Mutations in a minibinder designed against acyl-coenzyme A thioesterase THEM4

Target sequence: MDLFRDSIVSGRTNPMGIGLEVRRVGDTAVATTTLGPAFEGAPGRSHGGIVASILDETMGFVLPLIGELAYTANLNIDYVGPAPLHRELRFTARLRDRAGRKLWIEAHGESDEGVFVRAEALFLAVELTHFANHDNAAN

Starting binder sequence: SDQALWDIMPPALQMGYRLLRYRSFLIENPDPDLSKILKKLMKKAKKLIKKVKKELKKMKGGDIDDDEIDDIKKMYDEFLDAFEDFERRINQ

This is the structural model for those sequences.
Amino acid sequence: MDLFRDSIVSGRTNPMGIGLEVRRVGDTAVATTTLGPAFEGAPGRSHGGIVASILDETMGFVLPLIGELAYTANLNIDYVGPAPLHRELRFTARLRDRAGRKLWIEAHGESDEGVFVRAEALFLAVELTHFANHDNAAN
Amino acid sequence: SDQALWDIMPPALQMGYRLLRYRSFLIENPDPDLSKILKKLMKKAKKLIKKVKKELKKMKGGDIDDDEIDDIKKMYDEFLDAFEDFERRINQ
Repeated sequence: MDLFRDSIVSGRTNPMGIGLEVRRVGDTAVATTTLGPAFEGAPGRSHGGIVASILDETMGFVLPLIGELAYTANLNIDYVGPAPLHRELRFTARLRDRAGRKLWIEAHGESDEGVFVRAEALFLAVELTHFANHDNAAN
Repeated sequence: SDQALWDIMPPALQMGYRLLRYRSFLIENPDPDLSKILKKLMKKAKKLIKKVKKELKKMKGGDIDDDEIDDIKKMYDEFLDAFEDFERRINQ
């Protein structure tokens, strides 16, 4: 399903798009893509920044699973192996823990050669109808 | 049968993010009529998301309520229509 319609990562309408396909599998978001040479970083490897963007977006797809609007506050990434070009990359994300507005989401990425990346993120939930600030009391 | 609810949640959240962005825009560019409409839309989005969450939780327990799912689909369609009207107004 298209959560981030205009996103360069998963957006169907973005002409520069990576074309990440994201699915729900139980309580996880599972995302797949195959990256071509436009996304090469080090020779024969996917660019680390592109991998980071895919991780952030995949973790964002946990939000529909729990019905929360949130923004990424922190993203911590361990690059533990090469993310190959021209091979299917699979990313899995889930909610690890929650306290109030704080949502800790974890993810990993793998190819047929094994896990190449792990990530943890803090997302901060937002409320649609109640902002804390009232600046109109004197006016 | 729960697929309908899973199909509603992502676009409902997407519209929620866009409403937050429009609120920021209207803070910088005040328009009382659009602000009233936006506030109503944000309340509708919150109700819709909350109701989908509640129904999905019930379905995990094996309790499928097709009448409630149909009510949620109607809520989604009404919200989508109102959201699209608002977007036309704020963009011209």

The site on this Actinomycetota THEM4 centres on the largely hydrophobic target residues F61 to Y71, flanked by V22 to D27, V126 to A132 and the N-terminus. The 92-residue binder meets it with helices 1 and 2. All structures and effects reported here are computed predictions, not measurements. Each candidate mutates the baseline, meaning the best binder so far, and is compared with it.

Candidate 1 carries P10A, L13R and Q14L in helix 1. P10 rests on target M1 and P64, L13 on target L63, P64, E68 and L69, and Q14 on target L3. Predicted binding is greatly reduced. No reliable complex emerges, plausibly because arginine puts a charge into a mostly nonpolar patch.

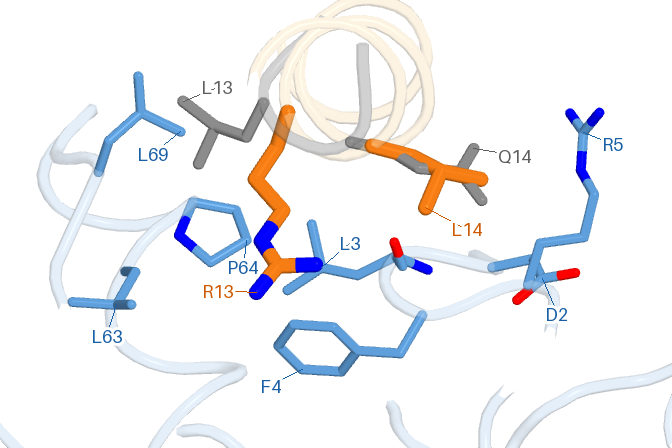
L13R and Q14L laid onto the baseline pose near target L3, L63, P64 and L69, with old side chains gray, new ones orange and target residues blue. Dashes in these pictures mark polar contacts in a single prediction; the text goes by what most predictions agree on, which may be fewer bonds.

Candidate 2 combines P11A, L20E, R23K and A45L. L20 lies against target Y71 and L128, while R23 touches target F131 and hydrogen-bonds to the L128 backbone. A45 grazes target L128, and P11 has no steady partner. The set is predicted to be strongly deleterious. The binder's placement becomes uncertain, perhaps because glutamate suits L20's hydrophobic neighbours poorly.

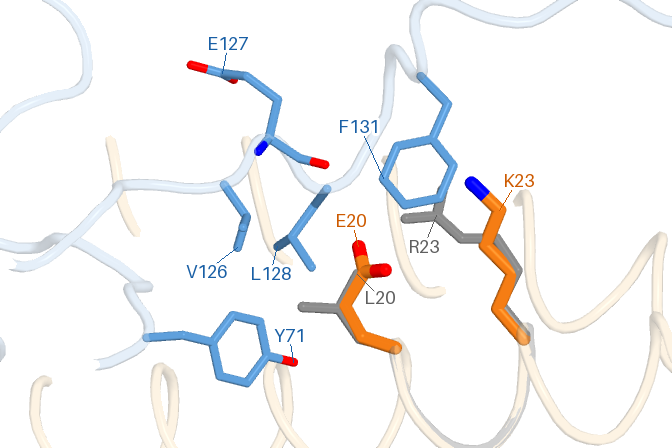
L20E and R23K laid onto the baseline pose beside target Y71, L128 and F131.

Candidate 3 introduces D7E in helix 1 and M59E in helix 2, neither at a steady contact. It underperforms in silico. Both glutamates stay unengaged, and binder R23 gains a hydrogen bond to the target H130 backbone, so the contacts do not explain the decline.

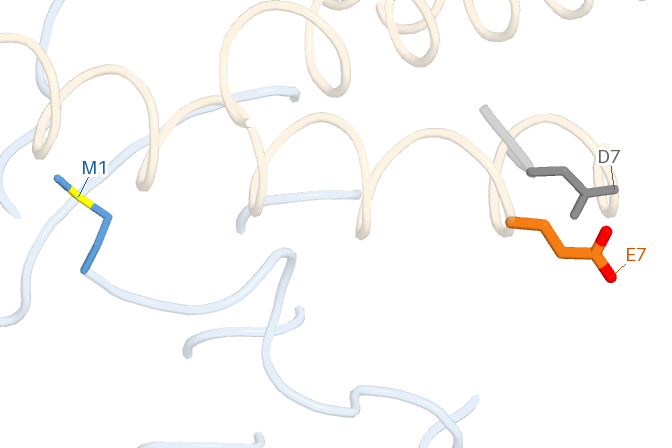
D7E with target M1.

Candidate 4 has D7M, K46T, I49L and K53F. D7 is unengaged, but in helix 2, K46 hydrogen-bonds to target T129, I49 and K53 touch target G67, and K53 forms a salt bridge with target E68. By the model, it is far less likely to bind. No dependable pose is found; removing both lysines' polar contacts at once may contribute.

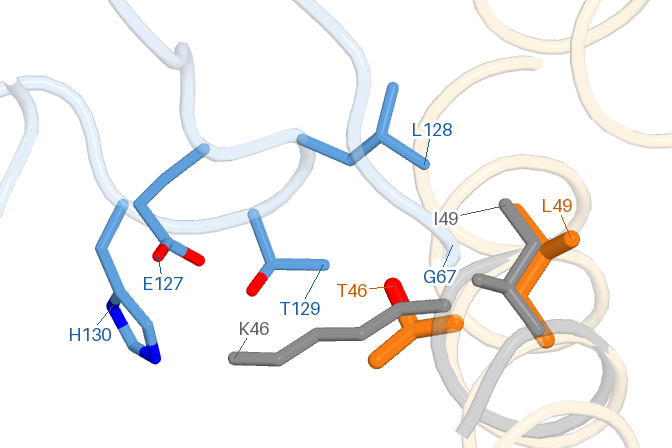
K46T and I49L laid onto the baseline pose near target G67 and T129.

Candidate 5 brings together D7E, Q14I, R23E and K53R. D7 is free, Q14 touches target L3, R23 bonds to the target L128 backbone, and K53 pairs with target E68. It is predicted to bind more weakly. I14 additionally reaches target F4, and R53 trades the salt bridge for a hydrogen bond to the target G67 backbone. E23 still touches target F131 but cannot donate arginine's hydrogen bond, a possible cause.

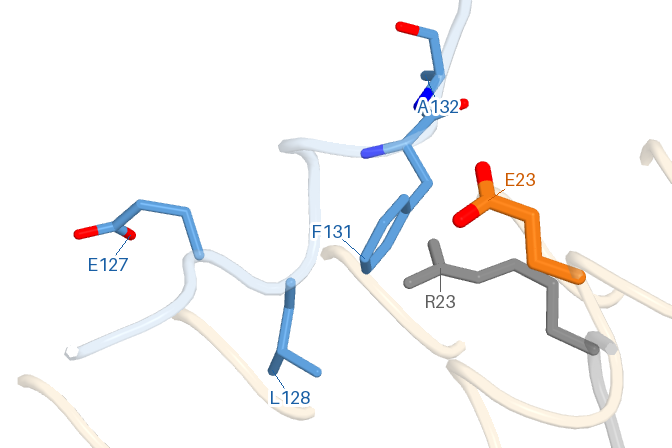
R23E beside target L128 and F131.

Candidate 6 makes A45G, next to target L128, and K53E, at the salt bridge to target E68. Predicted binding is reduced. E53 touches target I66 but sets its negative charge near E68. That repulsion, or glycine's tendency to loosen a helix, could be responsible.

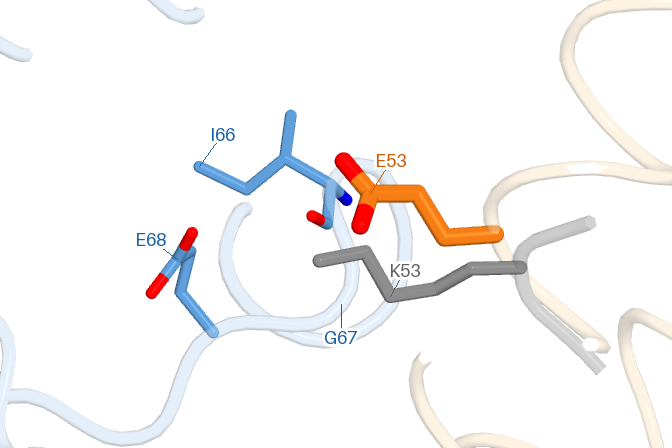
K53E with target I66, G67 and E68.

In candidate 7, M9L and M42W replace methionines that contact target P64 and G67, and target L128, respectively. It underperforms badly in silico. The complex cannot be modelled with confidence. Tryptophan may be too bulky beside L128, although M9L could also matter.

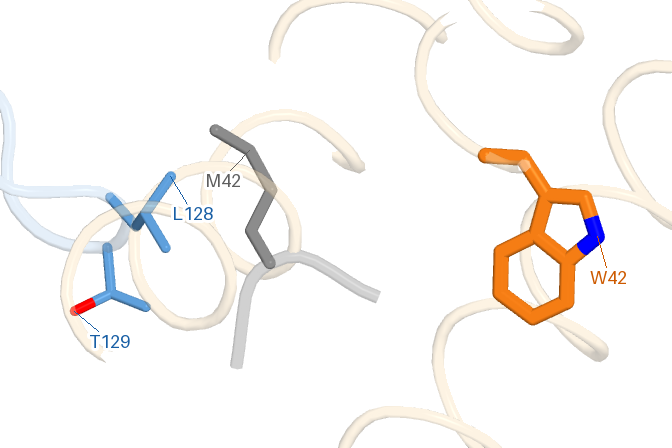
M42W laid onto the baseline pose near target L128 and T129.

Candidate 8 pairs M9N with K53A. M9 touches target P64 and G67, and K53 engages target G67 and E68. Predicted binding is improved, and this becomes the baseline. N9 hydrogen-bonds to the target P64 backbone, A53 sits against target I66, and binder D2 gains a salt bridge with target R24. The amide and the smaller side chain may seat the binder better; the K53 salt bridge is dispensable here.

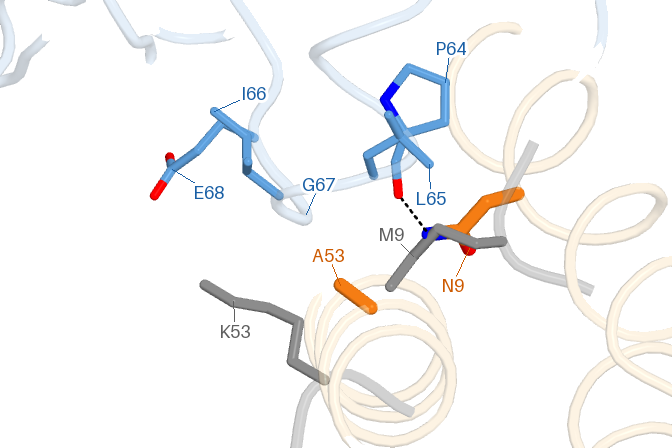
M9N and K53A along target P64 to E68.

Candidate 9 carries L13Y, Y17F and K46R. L13 contacts target L63, P64 and L69; Y17 lies on target L69 and Y71 and bonds to the A70 backbone; K46 engages target E127, L128 and T129. It is predicted to bind much more weakly. Y13 adds hydrogen bonds to the target L63 and E68 backbones, but F17, lacking a hydroxyl, loses the A70 bond, and R46 keeps only L128. Binder W6 and P10 also leave target P64, suggesting that the larger Y13 disturbs the fit.

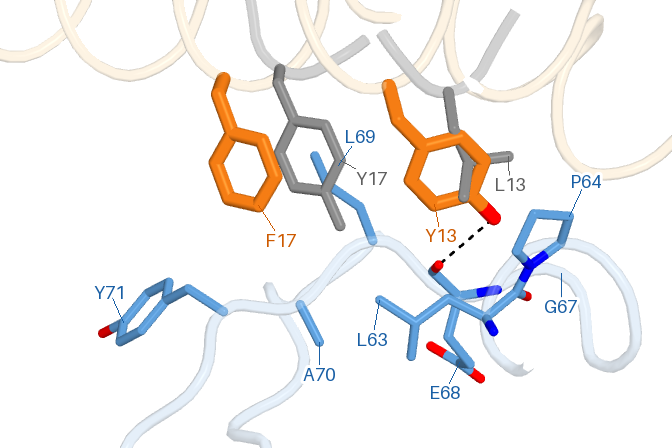
L13Y and Y17F with target L63, E68, L69, A70 and Y71.

Candidate 10 introduces G16R and M42A. G16 grazes target L69 and L128, while M42 contacts target L128 and F131. The pair is predicted to be severely deleterious. No convincing pose results, possibly because a long, charged side chain cannot fit where glycine sat.

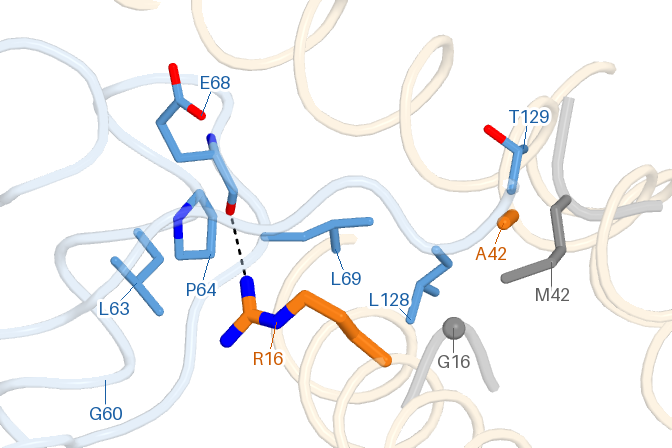
G16R and M42A near target L69 and L128.

Candidate 11 alters helix 1 with P11S, R18F, L20K and R23L. P11 touches target F4, R18 target L3, and L20 target V126 and L128, while R23 bonds to the target H130 backbone. The model rates it less likely to bind. The binder shifts: S11 and F18 engage target F4, K20 moves to target Y71, and L23 lies against target H130 and F131. The loss of backbone-directed hydrogen bonds from binder R23 and N9 may outweigh these gains.

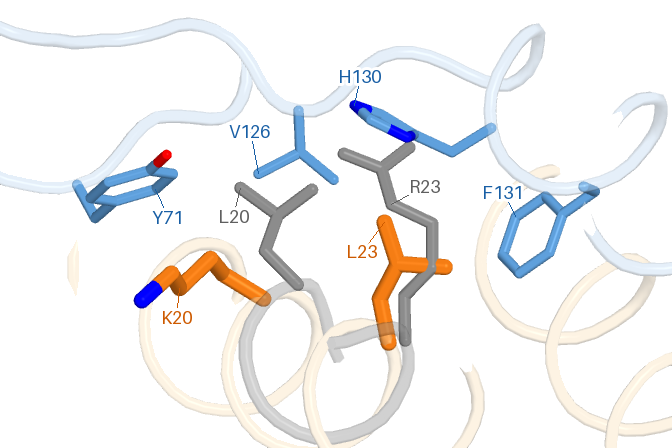
L20K and R23L near target Y71, V126, H130 and F131, with the old binder laid onto the new pose.

Candidate 12 applies W6F and N9M. W6 covers target R23, R24, F61, P64 and L65, and N9 bonds to the target P64 backbone. Predicted binding is sharply reduced. F6 keeps most of tryptophan's partners, whereas M9 touches P64 without the hydrogen bond, which may be the costlier change.

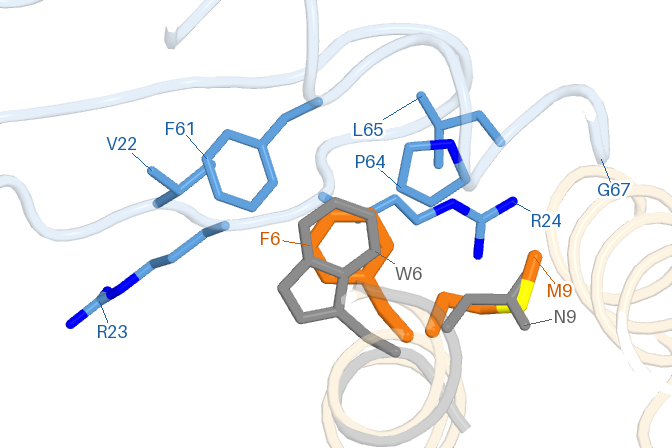
W6F and N9M with target R24, F61, P64 and L65.

Candidate 13 combines W6F, P10V, I27E and M42A. W6 occupies the same patch, P10 touches target F4, F61 and P64, I27 is unengaged, and M42 contacts target L128 and F131. It outperforms in silico and becomes the baseline. F6 reaches target V22, V10 keeps target F61 and P64, A42 adds target T129, and E27 only brushes the target. Compact nonpolar side chains may fit more closely, though no single mutation can be credited. Since W6F and M42A are tolerated here, N9M and G16R are the likelier liabilities in candidates 12 and 10.

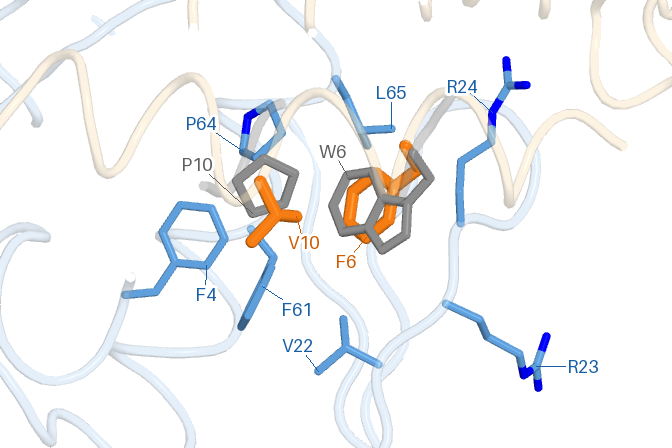
W6F and P10V with target V22, R24, F61, P64 and L65.

Candidate 14 has F6I and A45P. F6 spans target V22, R24, F61, P64 and L65, and A45 grazes target L128. It is predicted to bind far more weakly. I6 retains only R24, suggesting that this patch needs a broad aromatic ring. P45 contacts L128 but may also distort helix 2.

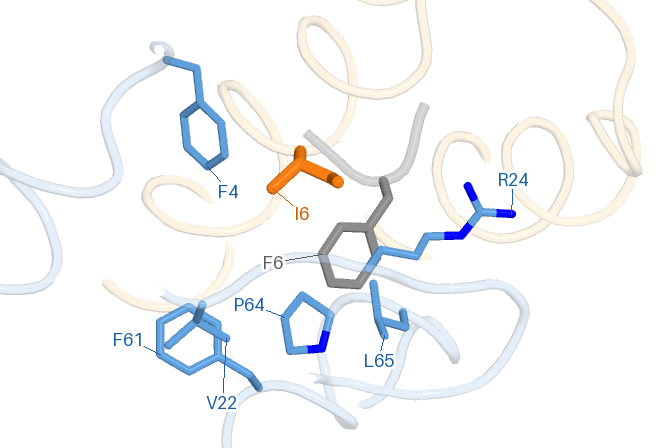
F6I with target V22, R24, F61, P64 and L65.

Candidate 15 changes helix 2 with L56M, M59E and K60N. L56 touches target R24 and L65 and bonds to R24 through its own backbone; M59 skims R24, and K60 has no steady partner. The set is predicted to be beneficial and is carried forward. M56 preserves leucine's contacts, E59 takes over the R24 salt bridge from binder D2, and N60 hydrogen-bonds to R24 and touches target G26. Surrounding the arginine with acceptors probably helps. M59E made no such contact in candidate 3, so its value may depend on context.

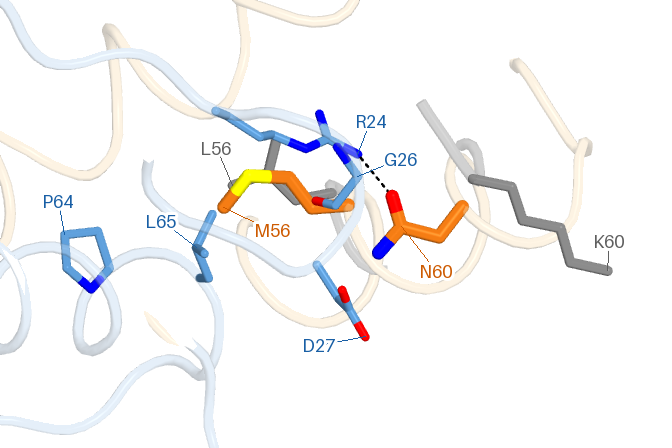
L56M and K60N with target R24, G26 and L65.

Candidate 16 makes Q14E, beside target F4, and R18K, which has no steady partner. Predicted binding is essentially unchanged, and the baseline stays. E14 keeps F4 while approaching the like-charged target D2, and K18 remains free, suggesting a tolerant edge of the interface.

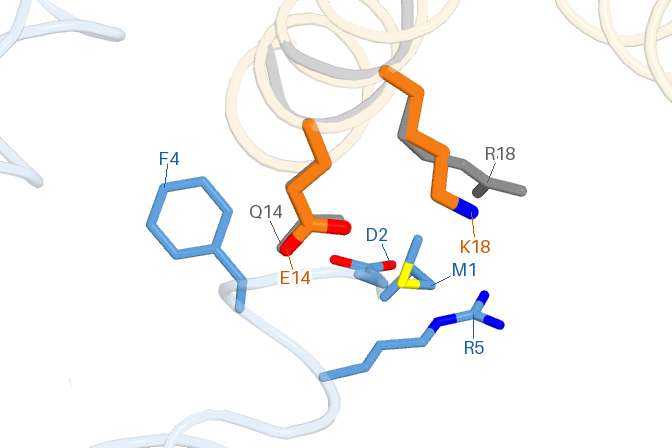
Q14E and R18K near target D2 and F4.

Candidate 17 carries V10W, R18Y and K50I. V10 contacts target F61 and P64, R18 is free, and K50 bonds to the target G67 backbone and pairs with target E68. It underperforms in silico. W10 adds target I8 and Y18 reaches target F4, but I50 scarcely meets G67. The extra aromatic contact may not repay the lysine's lost polar interactions.

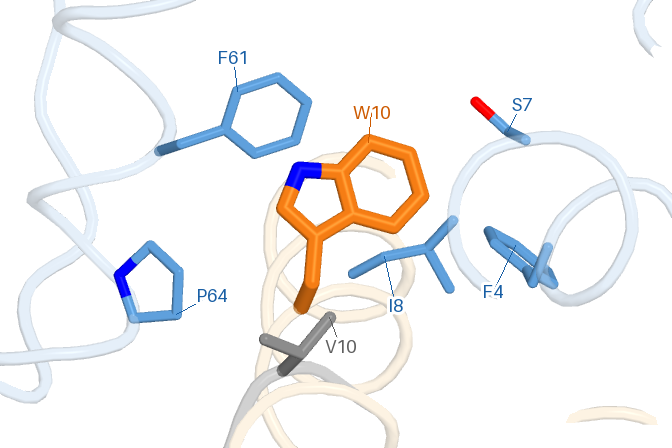
V10W with target I8, F61 and P64.

Candidate 18 introduces E27G, K39V, M56I and E59N. E27 skims target A132, K39 touches target F131, M56 contacts target R24 and L65, and E59 pairs with R24. By the model, it is less likely to bind. G27 is unengaged and V39 keeps F131, but I56 no longer packs against R24 and N59 loses the salt bridge. A looser hold on R24 is a plausible cause.

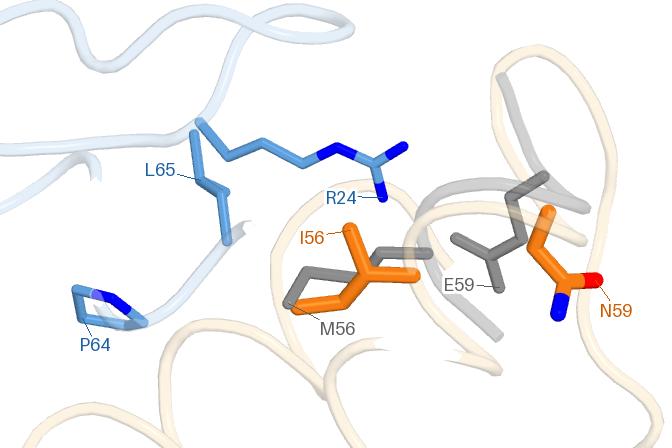
M56I and E59N with target R24 and L65.

The best design is candidate 15, which accumulates W6F, M9N, P10V, I27E, M42A, K53A, L56M, M59E and K60N. Its interface is modelled confidently, and it is predicted to bind far more tightly than the starting binder.

Final binder sequence: SDQALFDINVPALQMGYRLLRYRSFLEENPDPDLSKILKKLAKKAKKLIKKVAKEMKKENGGDIDDDEIDDIKKMYDEFLDAFEDFERRINQ

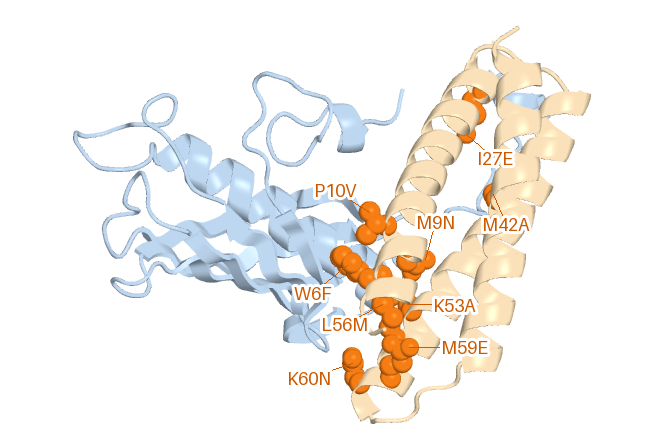
The final complex, with the target pale blue, the binder pale orange and side chains that differ from the start as orange spheres.

The predictions favor a nonpolar core on helix 1: an aromatic ring at binder position 6 over target F61, P64 and L65, and aliphatic residues at 10, 13 and 20 against target P64, L69 and L128. Around it they favor hydrogen bonds to the target backbone, from binder N9 to P64, Y17 to A70, and R23 to E127 and H130. On helix 2, the preferred pattern is alanine at 42 and 53, lysines at 46 and 50 facing target E127 and E68, and M56, E59 and N60 around target R24.

The predictions argue against charge at binder positions 13, 16 and 20, a nonaromatic residue at 6, tryptophan at 42, glycine or proline at 45, and an acid at 53. They also disfavor giving up polar anchors for extra hydrophobic contact. Because every candidate changes several residues, these position-specific preferences remain inferences.